Interviewer: The target is a CGNR zinc finger protein from Actinomycetota: MDYEAYAEGAVELVNLDLDSVATVQALVRRRGWERLQARPRDLAELRKAQDRLAVVVDRSAAGDAAAVVREVNALLLAHPIRPQVAGHDARNWHLHVHDGGTVAETLIGEAIFGLAFLITELGADRLGRCEAPGCDRAYLDTSSNRSRRYCGTRCATRVNVAAHRRRQAAQSKP

The starting design is a 64-residue minibinder: GEFDFSPSEQKKLKKKIFRKLLKKFQKKLKKLRKKAKKNGPDKEYYQAAAELYTLFLEQFAASI

The two are predicted to dock like this:
């Protein structure tokens, strides 16, 4: 079971700039769903869900584990899932959360599915906001010691380089 | 894994995988319910988690 991949999908939705239907269609293509067509209705639904998913991230970052679970439960009630096993052989199967649903239903359902699994496998305190100056992107922390602080390598490198330069500048002053 | 299964064999395999996942989830829910009955600082969390997993399982099982 690859719950981390589904949970990362939820983080991707939170981080996406939902500015157009074309942005949604690009996401659909990245997920390999080339036959699904995004509609304006999907964009509107995704924007609403993004706001609610952002609340989950912020409650998790604040350490309010019960609130995280309540928000995910409310999302699952509002967006029922229909899990299906997909694939054509035993080694390359996966779960589909919606068969025949809209683009929005599929994306939201997979996000909620991933968050529900994340809570039961790793706990409700695994989502956070990037700590790099000027960045507030969400991230998933799967590290054993909960040590992740940045949304990715680019932000981590930016912070580390700036810290290094400050140390060098401090050392060179008379 | 380049071996093709017949449609009938694929359907059987999918059902077997699904039932295996369902049993795994039922075991996890049982553990959550047991923790939810214990008094302690995490009782409210385990109660909420058991409710979430009950709803999740109901939707999962309905797909068989």
């Amino acid at each position: 079971m690859d719950y981390e991949a589904y949970a990362e999908g939820a983080v991707e939705l939170v981080n996406l700039d939902l500015d157009s239907v074309a942005t949604v269609q690009a996401l659909v293509r990245r997920r390999g769903w080339e036959r699904l067509q995004a509609r304006p209705r999907d964009l509107a639904e995704l924007r609403k869900a993004q706001d609610r998913l952002a609340v989950v991230v912020d409650r998790s970052a604040a350490g309010d584990a019960a609130a995280v679970v309540r928000e995910v439960n409310a999302l699952l009630l509002a967006h029922p899932i229909r899990p299906q096993v997909a694939g054509h052989d035993a080694r390359n199967w996966h779960l589909h959360v919606h068969d025949g649903g809209t683009v929005a239903e599929t994306l939201i359902g997979e996000a909620i599915f991933g968050l529900a699994f994340l809570i039961t496998e790793l706990g409700a305190d695994r989502l956070g906001r990037c700590e790099a100056p000027g960045c507030d992107r969400a991230y998933l922390d799967t590290s054993s010691n909960r040590s992740r602080r940045y949304c990715g390598t680019r932000c981590a490198t930016r912070v580390n380089v700036a810290a290094h330069r400050r140390r060098q500048a401090a050392q060179s002053k008379p | 894994g380049e071996f093709d299964f017949s449609p009938s064999e694929q359907k059987k395999l999918k059902k077997k995988i699904f039932r295996k996942l369902l049993k795994k989830f039922q075991k996890k829910l049982k553990k959550l319910r047991k923790k939810a009955k214990k008094n302690g600082p995490d009782k409210e969390y385990y109660q909420a988690a058991a409710e979430l997993y009950t709803l999740f399982l109901e939707q999962f099982a309905a797909s068989i």

Where do they meet?

Designer: On a largely nonpolar surface of the target. The binder's first helix lies against the target's Pro83, Val85, Trp93 and Leu95, while its second runs across a helical face that includes Val69, Leu76, Phe117 and Ile119. The structures and binding effects here, however believable, are computed rather than measured.

Interviewer: Each mutant is compared with the working design, the best so far. What does tryptophan in place of Phe18, in the binder's first helix, do?

Designer: Predicted affinity is lower. Phenylalanine rests against the target's Pro83 and Val85, whereas tryptophan finds no lasting contact, perhaps because its larger ring fits poorly. Contacts elsewhere shift too, with both gains and losses.

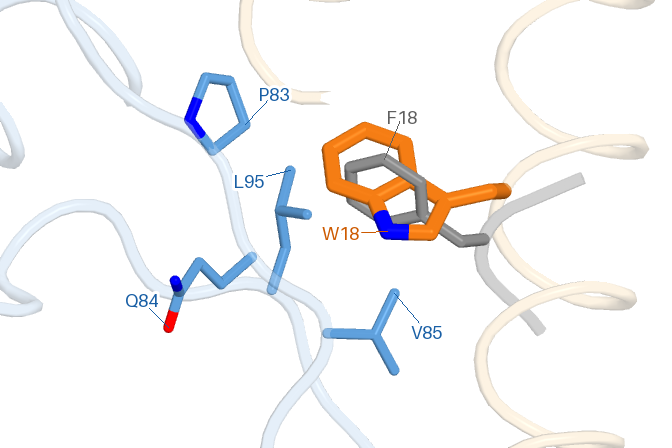
Tryptophan in place of Phe18 near Pro83 and Val85, with the old side chain gray, the new one orange and the target's residues blue. Here and below, any dashes link polar atoms that lie close in one sampled model; a bond that most other predictions lack is treated as absent in the text.

Interviewer: And methionine in place of Leu21, in the same helix?

Designer: Computed binding is essentially unchanged. Leucine touches the target's Met1, Trp93 and Leu95, and methionine keeps only Met1, so the other contacts may matter little. Leucine stays.

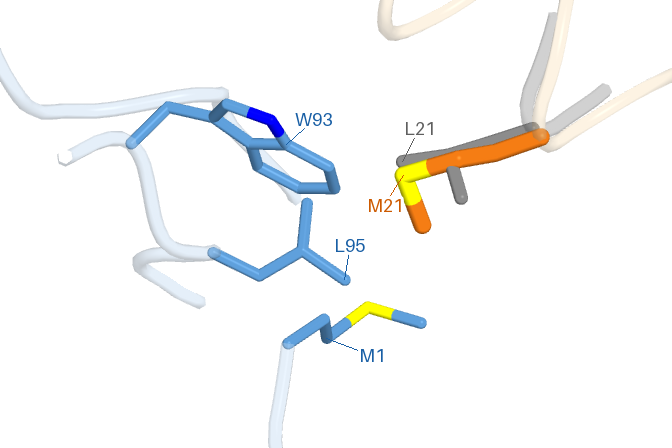
Methionine in place of Leu21, beside the target's Met1, Trp93 and Leu95.

Interviewer: In the second helix, what about proline in place of Leu52?

Designer: The predicted effect is strongly negative. Leucine sits against the target's Val69, Val72 and Asn73, but the mutant cannot be placed reliably. Proline lacks the backbone amide hydrogen a helix needs, so it probably distorts the helix besides removing leucine's bulk.

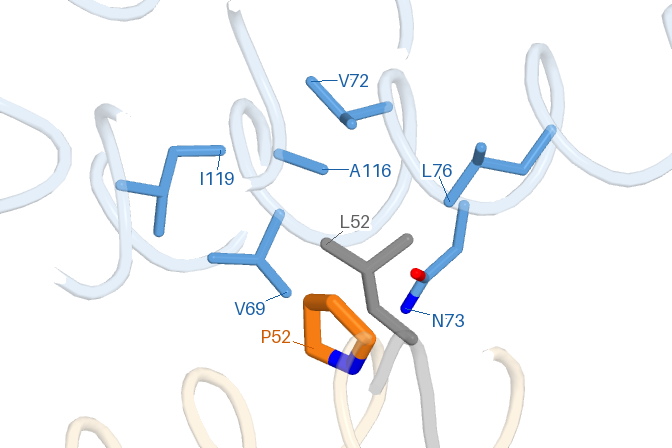
Proline in place of Leu52, near the target's Val69, Val72 and Asn73.

Interviewer: One turn along, methionine in place of Leu55?

Designer: Computed binding goes down. Leucine nestles against the target's Leu76 and Leu77, while the mutant's position is uncertain. Both side chains are nonpolar, which suggests that leucine's compact, branched shape matters.

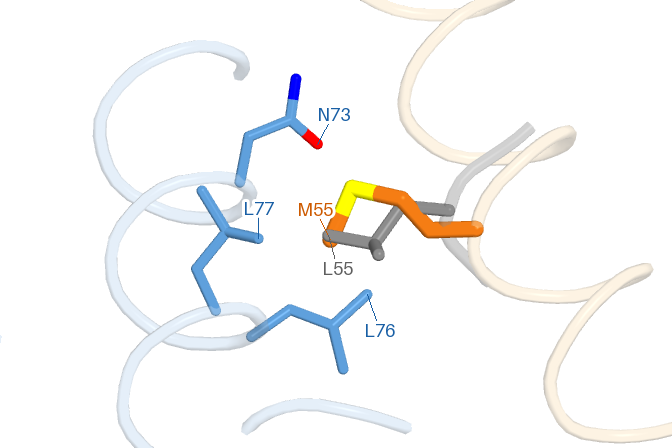
Methionine in place of Leu55, with the target's Asn73, Leu76 and Leu77.

Interviewer: How does isoleucine in place of Tyr45, early in that helix, fare?

Designer: Predicted affinity is much lower. Tyrosine spans the target's Ala65, Val69, Ile119 and Ala124, and with isoleucine no dependable arrangement emerges. A shorter, branched side chain probably cannot cover that patch as a flat ring does.

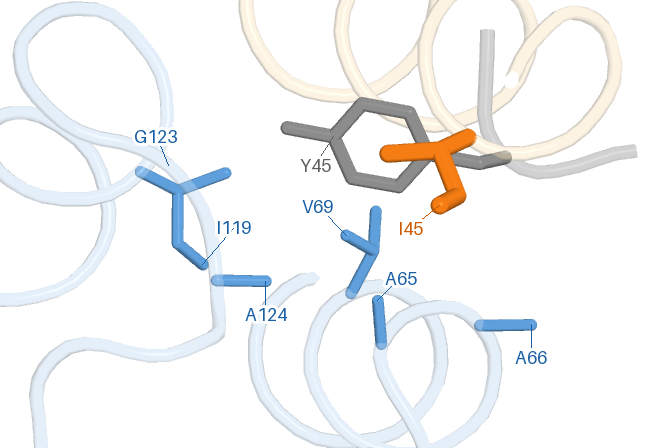
Isoleucine in place of Tyr45, near the target's Ala65, Val69, Ile119 and Ala124.

Interviewer: What about serine in place of Ala48, just beyond it?

Designer: It is predicted to diminish binding. Alanine's methyl group meets the target's Val69; the serine mutant has no clear placement. A hydroxyl may be unwelcome against valine, and serine also favors helices less.

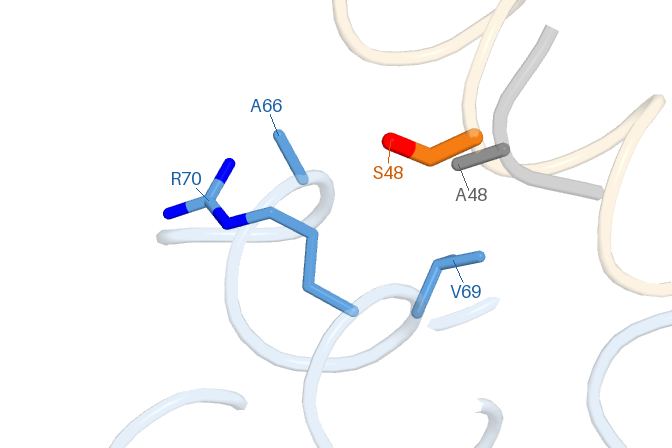
Serine in place of Ala48, beside the target's Ala66, Val69 and Arg70.

Interviewer: Back in the first helix, arginine in place of Leu13?

Designer: The predicted effect is negative. Leucine leans on the target's Ala90, and arginine leaves the complex poorly defined. Its long, charged side chain may be awkward there, though the contacts don't establish why.

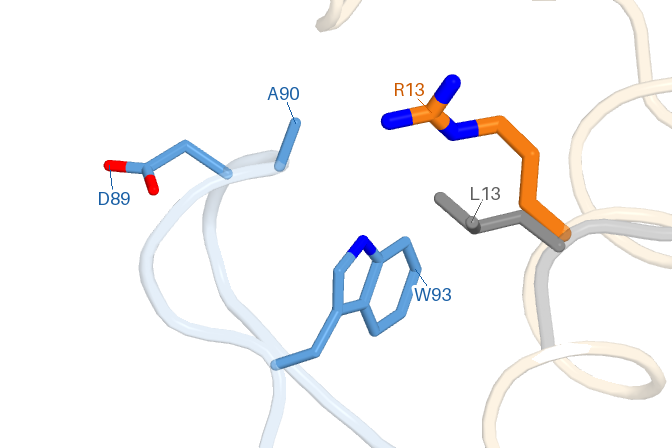
Arginine in place of Leu13, near the target's Asp89, Ala90 and Trp93.

Interviewer: And glutamate in place of Gln59, late in the second helix?

Designer: Computed binding goes down sharply. Glutamine lies against the target's Leu76, Pro80 and Ile81 and hydrogen-bonds to the Ile81 backbone. The mutant yields no trustworthy structure of the complex. Glutamate is similar in shape, but its side chain cannot donate a hydrogen bond and would bring charge into nonpolar surroundings; either could explain the loss.

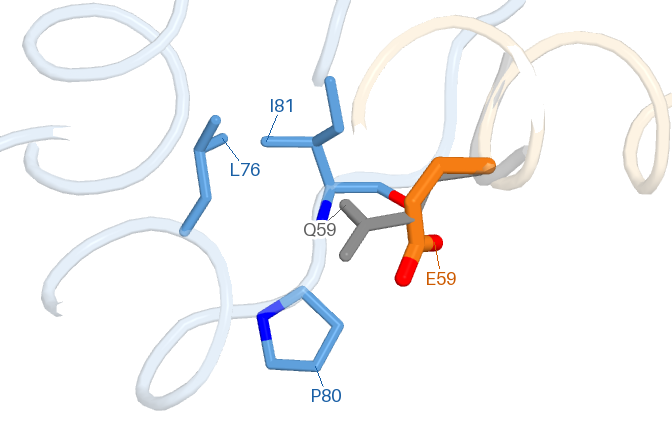
Glutamate in place of Gln59, with the target's Leu76, Pro80 and Ile81.

Interviewer: What does methionine in place of Tyr45 do?

Designer: Predicted affinity is far lower. Tyrosine's hold on the target patch around Ala65 and Val69 gives way to an unresolved placement. Methionine reaches farther than isoleucine, so length and nonpolar character seem insufficient without tyrosine's broad ring.

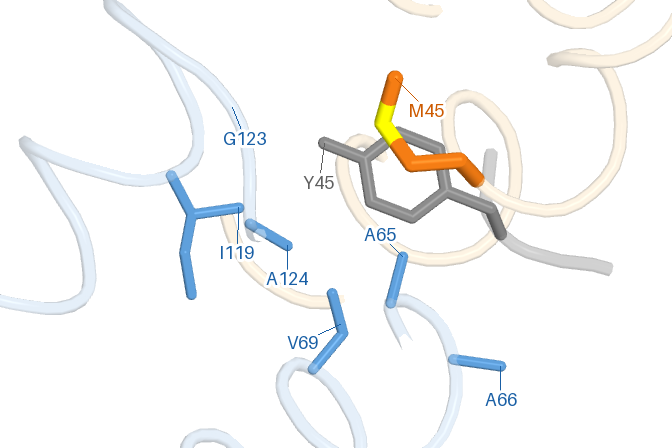
Methionine in place of Tyr45, near the target's Ala65, Val69, Ile119 and Ala124.

Interviewer: How about lysine in place of Ala49, also in the second helix?

Designer: It is predicted to boost binding greatly. Alanine only grazes the target's Val69, whereas lysine lies against both Val69 and Ile119. No salt bridge appears for it, so its long hydrocarbon stem probably supplies the benefit.

Elsewhere, the binder's Lys14 gains a hydrogen bond to the target's Gln84, Lys24 a salt bridge to the target's Glu121, and Tyr45 a contact with the target's Ala66. The binder's Leu21 and Leu52 shed some packing. This mutant becomes the working design.

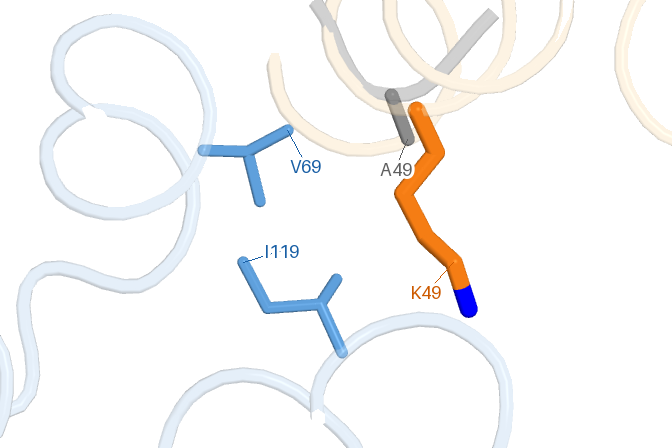
Lysine in place of Ala49, with the target's Val69 and Ile119.

Interviewer: With Lys49 present, what comes of methionine in place of Tyr45?

Designer: Again the predicted effect is heavily negative. Tyrosine now covers the target's Ala65, Ala66 and Val69, and the methionine mutant still has no credible placement. The nearby lysine apparently cannot make up for the ring.

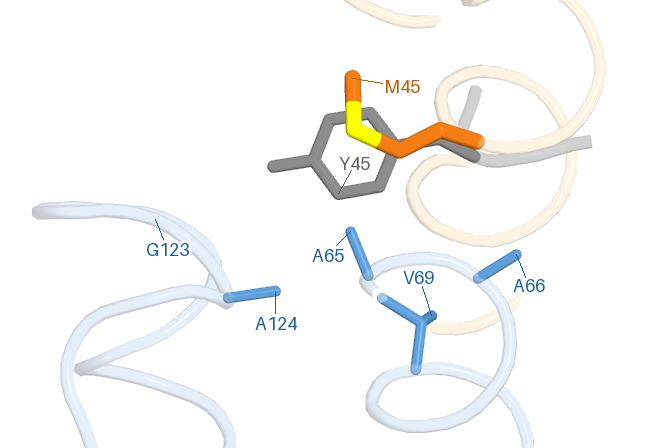
Methionine in place of Tyr45, beside the target's Ala65, Ala66 and Val69.

Interviewer: And isoleucine in place of Leu13?

Designer: Predicted affinity is about the same. In this working design leucine merely brushes the target's Ala90, and isoleucine makes no persistent contact, so there seems little to lose. Leucine is retained.

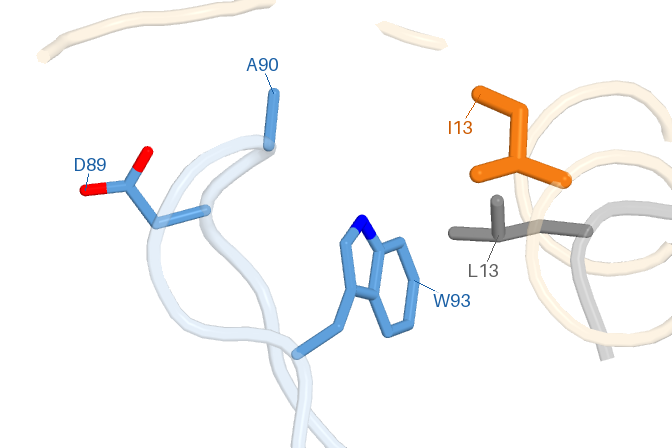
Isoleucine in place of Leu13, near the target's Asp89, Ala90 and Trp93.

Interviewer: A turn farther on, glycine in place of Ile17?

Designer: Computed binding goes down steeply. Isoleucine presses against the target's Val85 and Trp93; glycine maintains no contact, and the binder's Lys14 loses its hydrogen bond to the target's Gln84. Removing the side chain likely costs both nonpolar packing and helix stability.

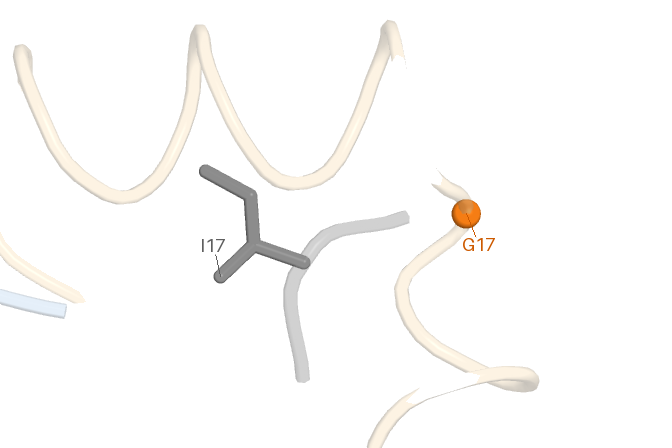
Glycine in place of Ile17, with the old binder laid onto the new pose and no target residue near enough to draw.

Interviewer: What about leucine in place of Phe5, in the binder's opening loop?

Designer: The predicted effect is roughly neutral. Phenylalanine skims the target's Ala90, and leucine skims His88 instead. The binder's Asp4 gains a hydrogen bond to that histidine, without evident benefit, so the replacement is not kept.

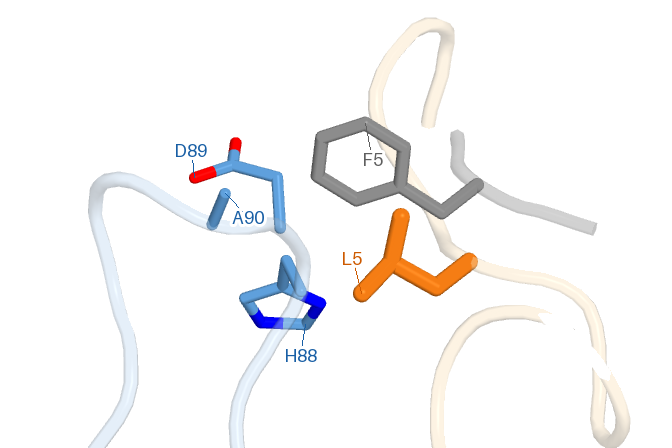
Leucine in place of Phe5, near the target's His88, Asp89 and Ala90.

Interviewer: How does methionine in place of Leu55 fare alongside Lys49?

Designer: It is predicted to diminish binding severely. Leucine now meets the target's Asn73 as well as Leu76 and Leu77, while the mutant's placement is again doubtful. That strengthens the inference that this spot prefers leucine's shape to a flexible chain.

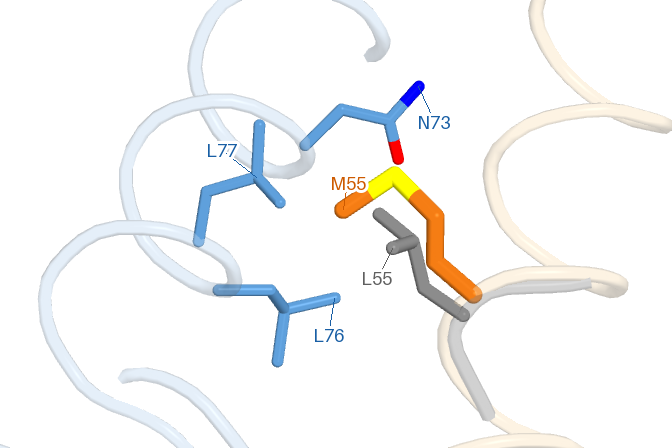
Methionine in place of Leu55, beside the target's Asn73, Leu76 and Leu77.

Interviewer: And aspartate in place of Phe18?

Designer: Predicted affinity is much lower. Phenylalanine rests on the target's Pro83, and with aspartate no convincing complex forms in the model. A short, charged group is probably a poor partner for proline's nonpolar ring. Taken with tryptophan, this suggests that both size and chemistry count.

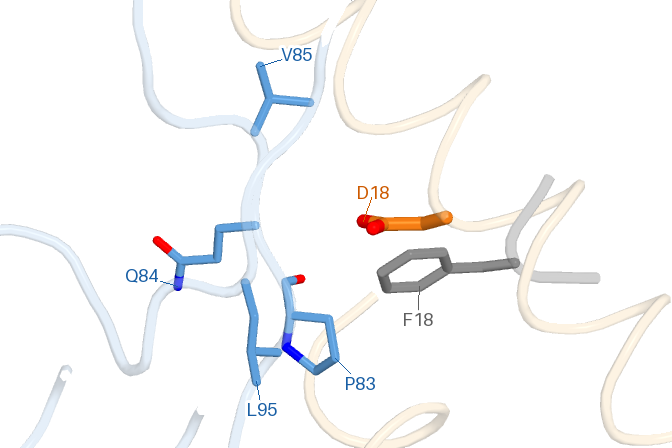
Aspartate in place of Phe18, near the target's Pro83, Gln84 and Val85.

Interviewer: What happens with arginine in place of Lys49?

Designer: Computed binding hardly moves. Arginine keeps the contact with the target's Val69 but not Ile119, while the binder's Leu52 picks up the target's Thr120. Either long side chain seems to serve, and lysine remains.

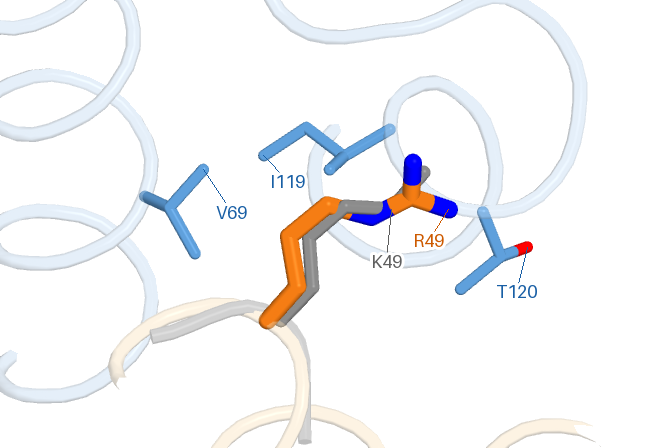
Arginine in place of Lys49, with the target's Val69, Ile119 and Thr120.

Interviewer: And leucine in place of Phe56, in the second helix?

Designer: Predicted affinity is higher. Phenylalanine is packed among the target's Leu76, Ile81, Phe113, Ala116, Phe117 and Thr120. Leucine loses Phe113 and touches the rest only lightly, while the binder's Phe60 gains the target's Phe117. The contacts alone don't explain the improvement, though a smaller side chain may let its neighbors settle better. This is the new working design.

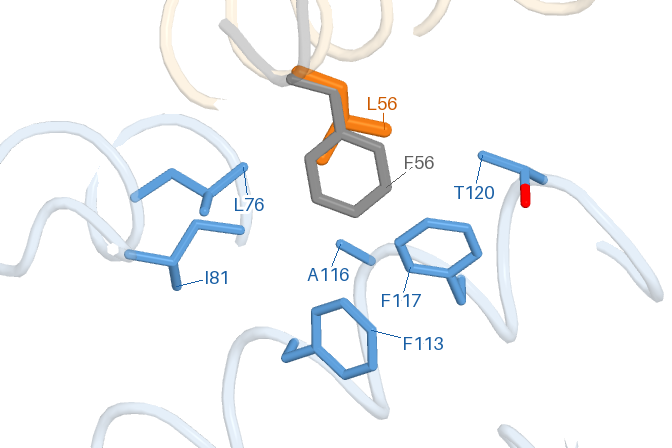
Leucine in place of Phe56, among the target's Leu76, Ile81, Phe113, Ala116, Phe117 and Thr120.

Interviewer: With Leu56 present, what about leucine in place of Phe5?

Designer: The predicted effect is again negligible. Phenylalanine now lies against the target's His88 and Asp89, and leucine holds no stable contact, so this loop position appears to contribute little. Phenylalanine stays.

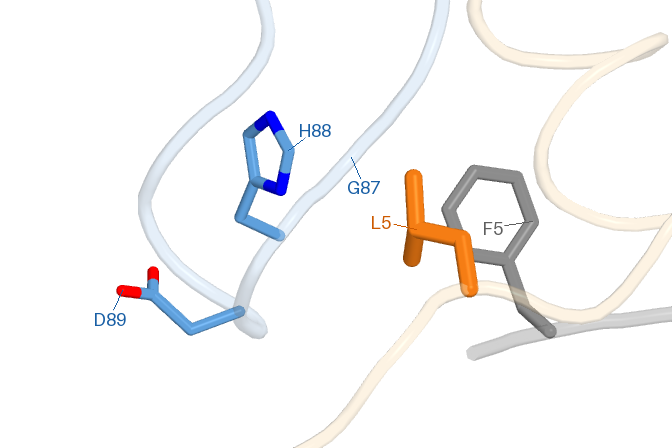
Leucine in place of Phe5, near the target's Gly87, His88 and Asp89.

Interviewer: Which design comes out best overall?

Designer: The one with lysine in place of Ala49 and leucine in place of Phe56. Its predicted affinity is far higher than the starting design's, and its interface is modelled with confidence: GEFDFSPSEQKKLKKKIFRKLLKKFQKKLKKLRKKAKKNGPDKEYYQAKAELYTLLLEQFAASI

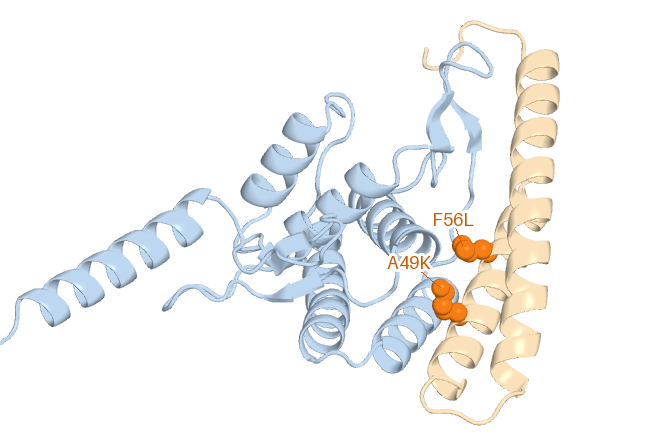
The whole final complex, with the target pale blue, the binder pale orange and the side chains that differ from the start as orange spheres.

Interviewer: So what does this target want from a binder?

Designer: The predictions favor well-fitted nonpolar packing from both helices. In the first, that means Ile17 against the target's Val85 and Trp93, and Phe18 against its Pro83 and Val85. In the second, they favor tyrosine's ring at 45, a small alanine at 48, leucine at 52 and a long lysine or arginine at 49, all around the target's Val69. Farther along, they prefer leucine at 55 against the target's Leu76 and Leu77, leucine over phenylalanine at 56, and glutamine at 59, hydrogen-bonded to the target's backbone.

Binder positions 5, 13 and 21 tolerate the similar nonpolar replacements tried. The predictions argue against proline at 52 or glycine at 17, negative charge at 18 or 59, tryptophan at 18, arginine at 13, serine at 48, methionine at 55, and giving up the ring at 45.